Side-chain swaps in a minibinder against a DUF2958 protein

The target is a DUF2958 domain-containing protein from Methylobacterium, possibly a single domain of it. Its binding site spans strands, loops and a helix, and mixes aromatic side chains with polar and acidic ones.

Target sequence: MRGTLIYPHERKALEANGLTAVRRRQTDFAPVVRLWFQTSPLSWLLTHTLPENGDMAYGLAVQGGSEPSYELGYWSLAAFESFNQGDPRTGIISSSVFQVHAPLSSYIRALVRRRVWGY

Starting 65-residue binder: MEFIKVRLNDLNYYRKHGFKQEDFEPPIVKQGGITYYLLQFHERKDGKKVYLYLASNLELYVYVE

Predicted starting complex, target first:
């Protein structure tokens, strides 16, 4: 039996950022949680949830490799939780991003620099 | 359902004209020994809906209505 993927304190931080986003018209938060896999180059850096729909988390999807790609968007938390509960052979891993205060845009700039200039 | 395996870079081709967040249709699909978990839903300007799934084989798949 697998535990909860996204802990209550991470959920609260995502929600708090979501309220700030509406109140302050700000969306460039530092990531709260990173979701990733040991056997896949896919990962998500999540910053906030929608106040009107707490299942939808905003963040950066990253597909690493020799030609890394990325996508900003809203991603269903229920999908990740269902994956975590339903597939015993694959482990989705949640890591709190609590010490880095770089906004999400800085991660995007790093990916763009790498893709365009190769470093 | 006919799932098309994609990379993140391919998504712009399929969803071209915007992004909508609404209640998802089936969040979990099981087909051919693979389980598909609905991550995103997009509605294109032409009315077609584009669904992005994370699959149990750790690949991304698109389904277009």
């Amino acid at each position: 039996m697998r535990g909860t993927l996204i802990y209550p304190h991470e959920r609260k931080a995502l929600e708090a950022n979501g309220l700030t986003a509406v109140r302050r018209r700000q969306t460039d938060f530092a990531p709260v949680v990173r979701l990733w896999f040991q056997t896949s180059p896919l990962s998500w850096l999540l910053t906030h949830t929608l106040p009107e729909n707490g299942d939808m988390a905003y963040g950066l999807a990253v597909q690493g490799g020799s030609e890394p790609s990325y996508e900003l968007g809203y991603w269903s938390l229920a999908a990740f939780e269902s994956f975590n509960q339903g597939d015993p052979r694959t482990g989705i891993i949640s890591s709190s991003v609590f010490q880095v205060h770089a906004p999400l845009s800085s991660y995007i700039r790093a990916l763009v620099r790498r893709r365009v200039w190769g470093y | 359902m006919e799932f098309i395996k994609v990379r993140l870079n391919d998504l712009n081709y399929y969803r071209k004209h915007g992004f909508k967040q609404e209640d998802f249709e089936p969040p979990i699909v099981k087909q051919g020994g693979i389980t598909y978990y609905l991550l995103q839903f997009h509605e294109r300007k032409d009315g077609k809906k584009v669904y992005l799934y994370l699959a149990s084989n750790l690949e991304l798949y698109v389904y277009v209505e």

Every structure and binding outcome here is computed, and none comes from measurement. All swaps are in the binder, and each variant is compared with the baseline, the best design up to that point.

Problem: What does Leu54 to Phe do to affinity for the target?

Solution: It sharply reduces predicted affinity. Leu54, on the binder's third strand, rests against target Phe80 and Phe83, whereas the variant has no reliable placement. A rigid ring may be too bulky here, and leucine stays.

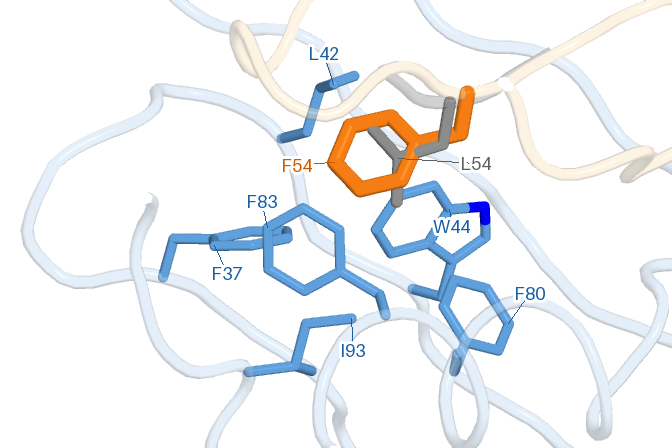
Leu54 to Phe, with the old side chain gray, the new one orange and target residues, including Phe80 and Phe83, blue. Throughout, dashed lines are the polar contacts of just the one model drawn; the text goes by what most predictions agree on, which may be fewer bonds.

Problem: Does Lys20 to Leu strengthen the binder's hold?

Solution: Yes, predicted binding strengthens, and this becomes the baseline. The loop lysine has no steady partner, but leucine lies against target Met56 and Tyr74, while binder Phe19 leaves that tyrosine. Covering this nonpolar patch probably accounts for the gain.

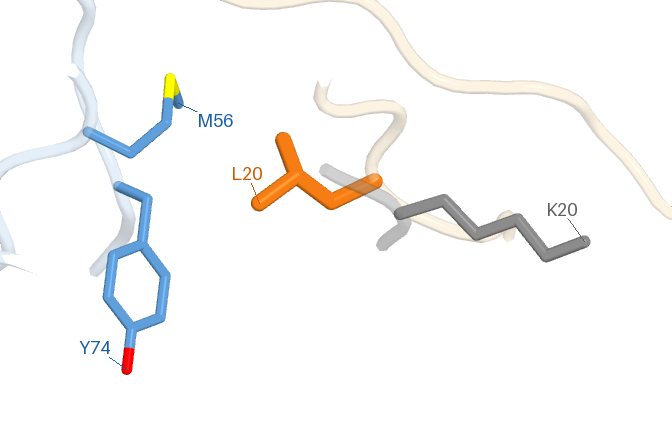
Lys20 to Leu beside target Met56 and Tyr74.

Problem: Would Asp23 to Ile make a stronger or a weaker candidate?

Solution: Stronger, by prediction, and it is carried forward. This loop position gains a backbone hydrogen bond to target Asn53 as binder Glu22 loses its own. Such a bond does not require isoleucine, so the contacts leave the gain largely unexplained.

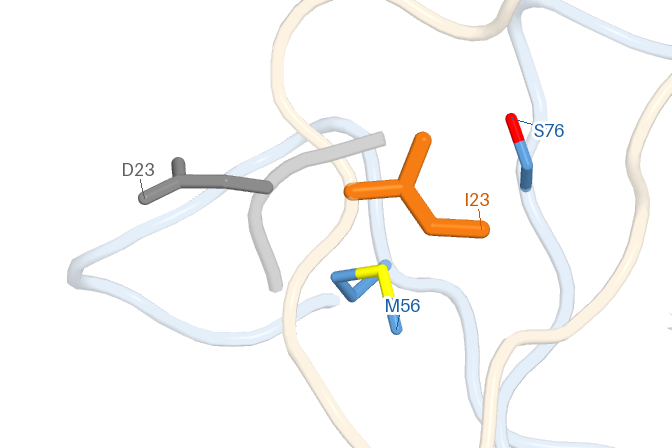
Asp23 to Ile near target Met56 and Ser76.

Problem: Choose one label for Leu8 to Val, Leu38 to Ala, Leu54 to Tyr and Leu60 to Lys together: beneficial, detrimental or neutral.

Solution: Highly detrimental in the prediction, with no dependable complex, so the baseline stands. Leu8, in the binder's first helix, normally nestles among target Ala61, Val62, Gln63, Ser69 and Tyr70. Shortening it could hurt, as could a ring at 54 or a charge beside target Leu42, where binder Leu60 sits.

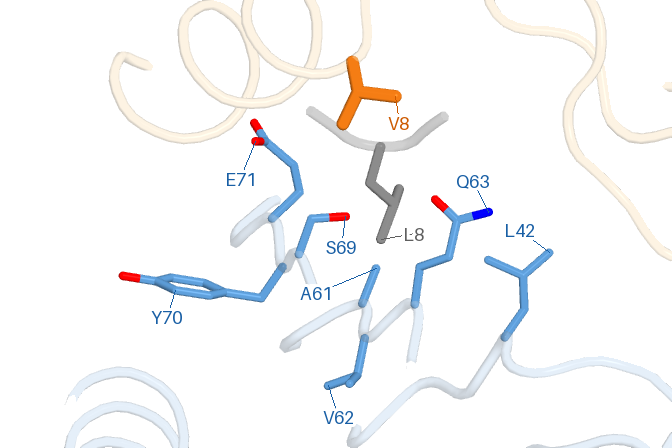
Leu8 to Val, overlaid on the baseline pose near target Val62 and Tyr70.

Problem: What does Leu58 to Lys do to affinity?

Solution: Predicted affinity hardly moves, and the swap is not kept. On the binder's fourth strand, lysine preserves contact with target Phe37, Ser40 and Thr90, loses Phe83, and adds hydrogen bonds, including one to Thr39. The polar gains may offset the lost packing.

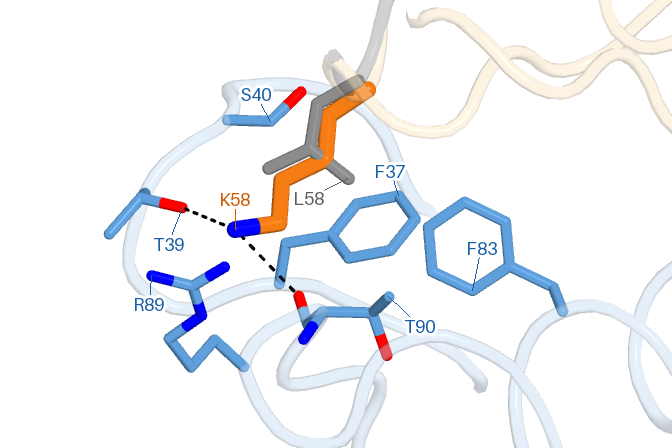
Leu58 to Lys among target Phe37, Thr39, Ser40 and Thr90.

Problem: Do Leu20 to Arg, Glu22 to Pro, Ala55 to Val and Leu58 to Tyr strengthen the hold?

Solution: No, modelled binding gets much weaker, and the set is dropped. Arg20 gives up leucine's contacts with target Met56 and Tyr74, although binder Pro22 reaches that methionine and Tyr58 keeps most of its position's partners. Losing Leu20 is a plausible cause, but it is not isolated.

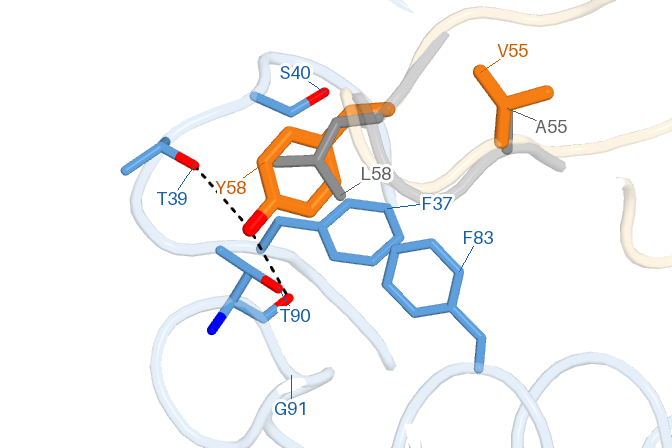
Leu58 to Tyr and Ala55 to Val near target Phe37, Thr39 and Phe83.

Problem: Would Gln21 to Leu make a stronger or a weaker candidate?

Solution: Neither; it is predicted to be equivalent, so glutamine stays. Both loop side chains only graze target Met56, which probably leaves leucine little surface to bury.

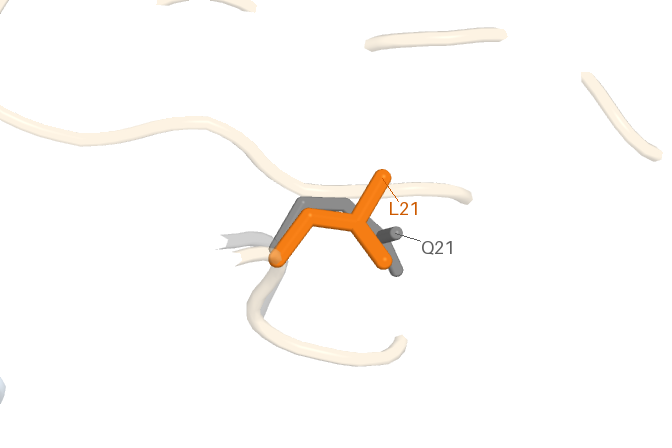
Gln21 to Leu, with no target residue close enough to draw.

Problem: Is Asn12 to Asp beneficial, detrimental or neutral?

Solution: Neutral, as computed, and the baseline holds. This helix position goes from brushing target Glu71 to placing a like charge near it. Any repulsion appears too small to matter.

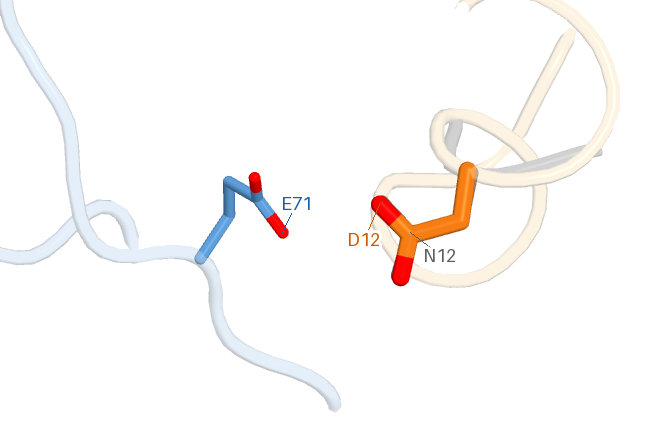
Asn12 to Asp near target Glu71.

Problem: What do Arg15 to Lys, His17 to Arg, Phe24 to Pro and Leu58 to Lys do to affinity?

Solution: They raise predicted affinity, and all enter the baseline. Lys15 keeps the salt bridge to target Glu71, and Lys58 hydrogen-bonds to target Thr39 and Ser40 while retaining Phe83. Binder Arg17 and Pro24 have no steady partners, but Ile23 now settles against target Met56 and Ser76. Proline may shape that loop favorably, though no single swap can take the credit.

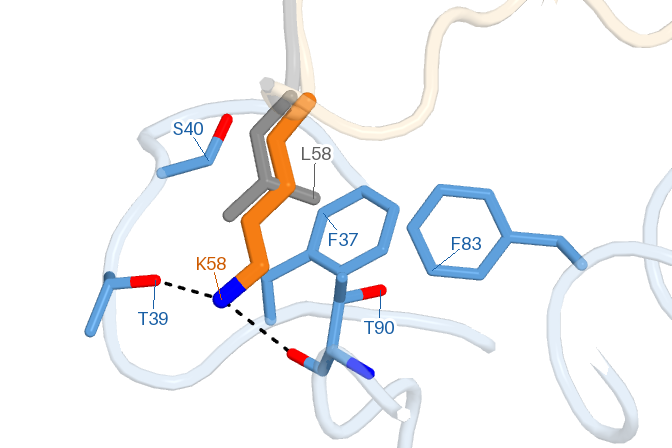
Leu58 to Lys beside target Thr39, Ser40 and Phe83.

Problem: Does Glu22 to Asp strengthen the hold?

Solution: No, predicted binding stays roughly where it was, and glutamate remains. The shorter loop residue turns a glancing contact with target Asn53 into a hydrogen bond, which may merely replace one with water.

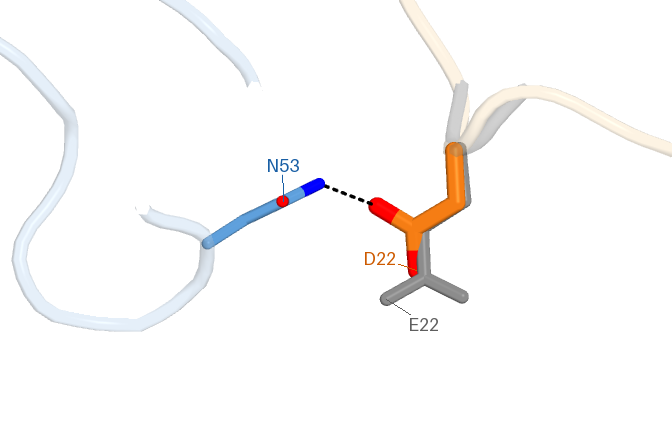
Glu22 to Asp beside target Asn53.

Problem: Would Arg7 to His, Leu8 to Tyr, Glu22 to Arg and Leu60 to Ile make a stronger or a weaker candidate?

Solution: Far weaker, by prediction, and none is kept. In the baseline, Arg7 lies against target Gln63 and bonds to the backbone of target Glu67; the variant cannot be placed with confidence. Histidine may lack the reach, or tyrosine may overfill Leu8's pocket.

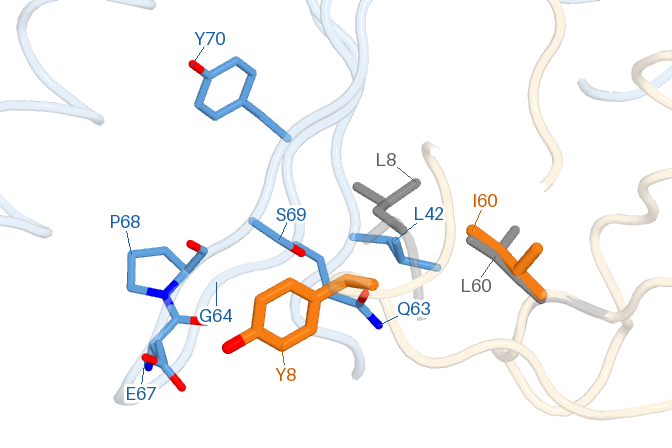
Leu8 to Tyr and Leu60 to Ile, overlaid on the baseline pose near target Leu42, Gln63 and Tyr70.

Problem: Choose one label for Asn9 to Tyr, Leu11 to Phe, Lys15 to Leu and Leu39 to Lys: beneficial, detrimental or neutral.

Solution: Severely detrimental, as modelled, with no trustworthy pose, so the baseline stands. Leu15 cannot form the salt bridge to target Glu71, and Lys39 brings charge where leucine meets target Ala79 and Phe80. Either could contribute, as could the other swaps.

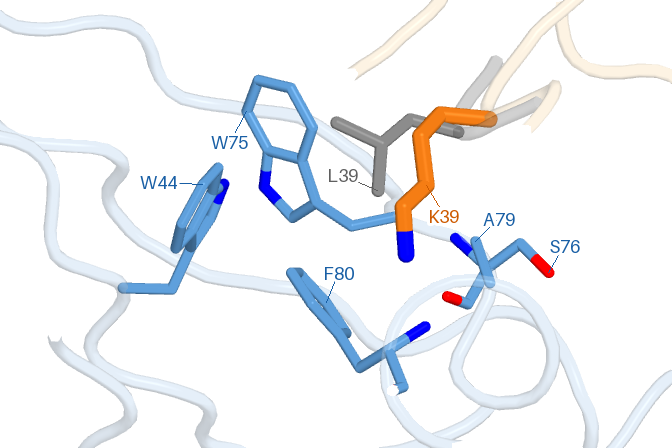
Leu39 to Lys, overlaid on the baseline pose near target Trp44, Ala79 and Phe80.

Problem: What does Leu52 to Glu do to affinity?

Solution: It greatly reduces predicted affinity and is discarded. On the binder's third strand, packing against target Trp75 gives way to a hydrogen bond. The binder shifts, and its Leu20, Ile23 and Tyr37 each lose some contact. The tryptophan seems to prefer a nonpolar neighbor.

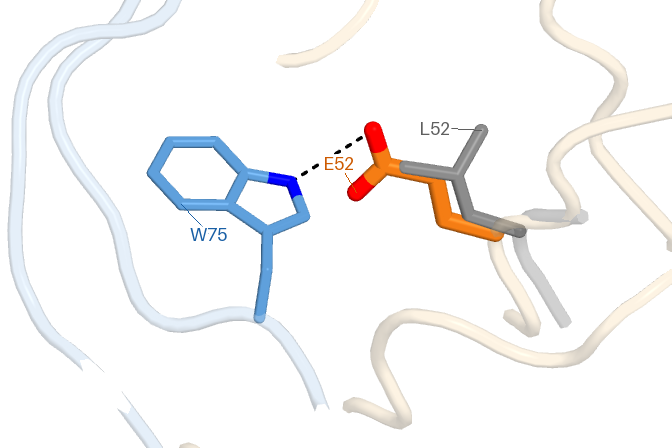
Leu52 to Glu beside target Trp75.

Problem: Do Leu8 to Ala, Glu22 to Gln, Gln40 to Ile and Leu60 to Val strengthen the hold?

Solution: No, predicted binding gets much weaker, and the baseline is unchanged. No convincing complex emerges. Isoleucine's side chain cannot replace Gln40's hydrogen bond to the backbone of target Tyr74, and smaller residues at binder positions 8 and 60 may leave gaps around target Leu42.

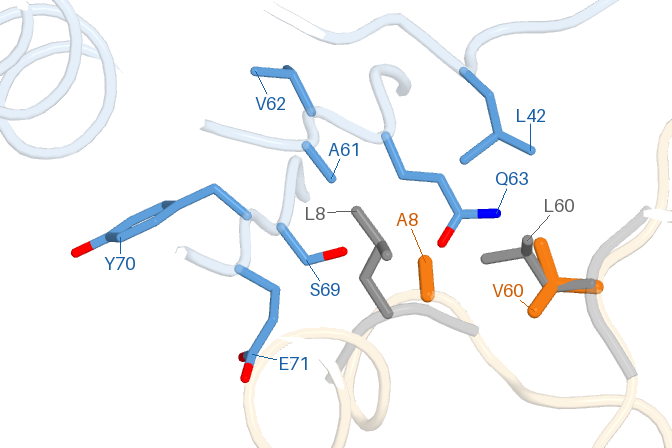
Leu8 to Ala and Leu60 to Val, overlaid on the baseline pose near target Leu42 and Val62.

Problem: Would Leu8 to Asp make a stronger or a weaker candidate?

Solution: Far weaker, by prediction, so leucine stays. Leu8 fills a pocket that includes target Leu42, Val62, Tyr70 and Glu71, and this swap alone leaves the binder without a clear pose. Burying a short, charged side chain beside a glutamate is probably costly.

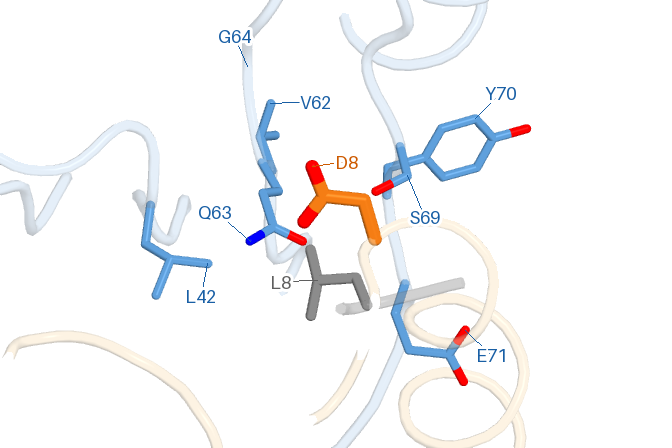
Leu8 to Asp, overlaid on the baseline pose near target Leu42, Tyr70 and Glu71.

Problem: Are Arg7 to Thr, Leu8 to Gln, Ile23 to Leu and Ser56 to Leu together beneficial, detrimental or neutral?

Solution: Very detrimental, as computed, and all are dropped. The binder's placement becomes uncertain. Glutamine brings polarity to Leu8's pocket, and threonine may fall short of target Glu67, but their effects cannot be separated from the rest.

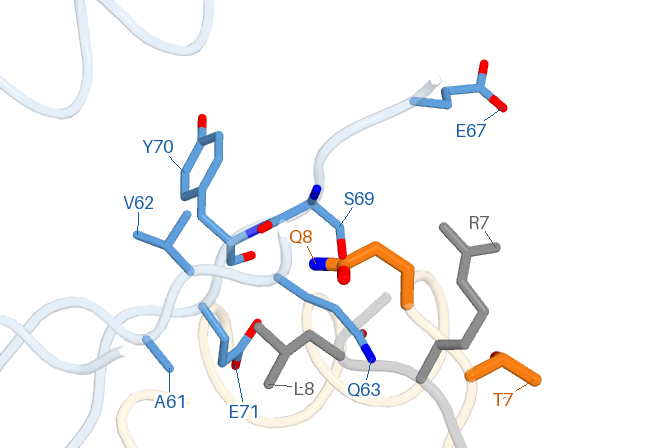
Leu8 to Gln and Arg7 to Thr, overlaid on the baseline pose near target Gln63 and Glu67.

Problem: What do Arg7 to Glu, Leu8 to Ile, Tyr37 to Arg and Ala55 to Glu do to affinity?

Solution: They cut predicted affinity steeply, leaving no reliable pose, and the baseline holds. Glu7 may repel target Glu67, while Arg37 removes a ring that rests on target Ala79, Ser82 and Phe83. Whether isoleucine alone would suit position 8 remains open.

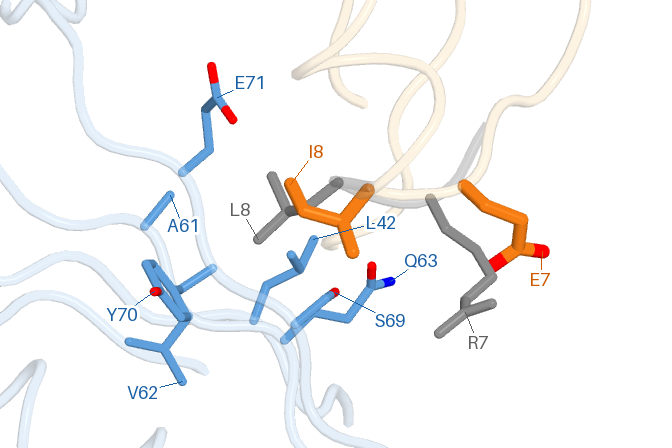
Leu8 to Ile and Arg7 to Glu, overlaid on the baseline pose near target Gln63, Glu67 and Tyr70.

Problem: Does Ile23 to Thr strengthen the hold?

Solution: No, modelled binding gets weaker, so isoleucine stays. Threonine loses the contacts with target Met56 and Ser76, and binder Leu20 also leaves the methionine. The larger nonpolar side chain seems to help seat this loop.

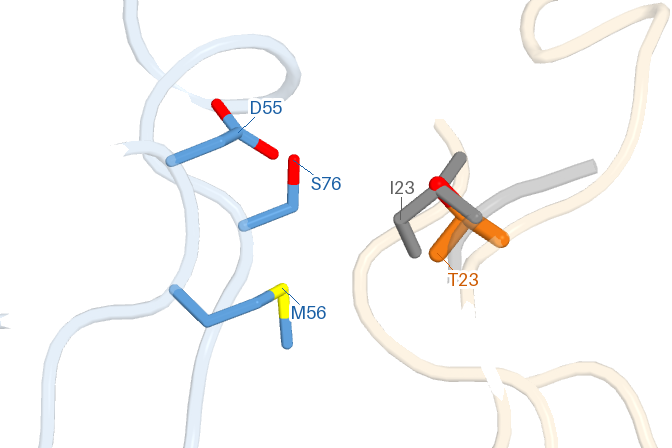
Ile23 to Thr near target Asp55, Met56 and Ser76.

Problem: Would Leu11 to Glu make a stronger or a weaker candidate?

Solution: Weaker, by prediction, and it is not kept. Leu11 only brushes target Glu71, and its replacement has no steady partner. However, binder Asn9 changes partners and Lys15 loses its salt bridge, suggesting that the added acid disturbs how the helix sits.

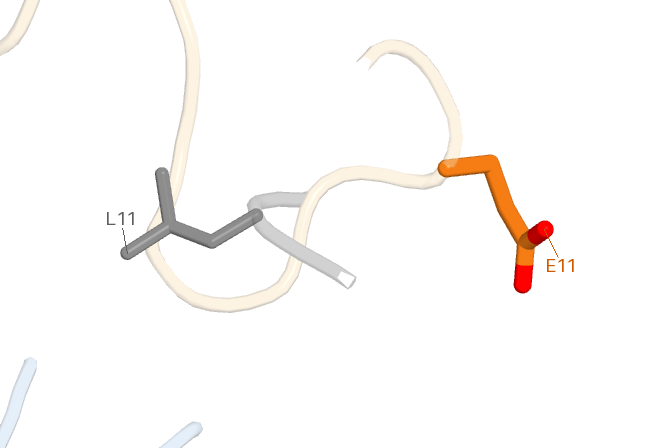
Leu11 to Glu, with the old binder laid onto the new pose and no target residue close enough to draw.

The best design carries Arg15 to Lys, His17 to Arg, Lys20 to Leu, Asp23 to Ile, Phe24 to Pro and Leu58 to Lys. It is predicted to bind far better than the start, with a confidently modelled interface.

Final sequence: MEFIKVRLNDLNYYKKRGFLQEIPEPPIVKQGGITYYLLQFHERKDGKKVYLYLASNKELYVYVE

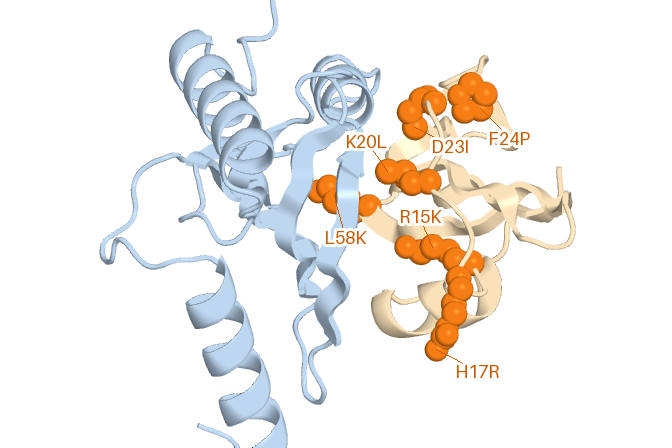
The final complex, with the target pale blue, the binder pale orange and the changed side chains as orange spheres.

The predictions favor nonpolar side chains over the target's hydrophobic patches. Single swaps support binder Leu8 in the pocket by target Val62 and Tyr70, binder Leu20 and Ile23 around target Met56, binder Leu52 on target Trp75, and binder Leu54 against target Phe80 and Phe83. Binder Tyr37, Leu39 and Leu60 extend this packing, though they are changed only in combinations.

Around that core, the modelled interface uses polar links: binder Arg7 and Gln40 to the target backbone, and a positive residue at binder position 15 to target Glu71. Binder position 58 accepts leucine or lysine, and the swaps tried alone at 12, 21 and 22 matter little. The predictions disfavor acids at binder positions 8, 11 and 52, an aromatic ring at 54, and a small polar residue at 23.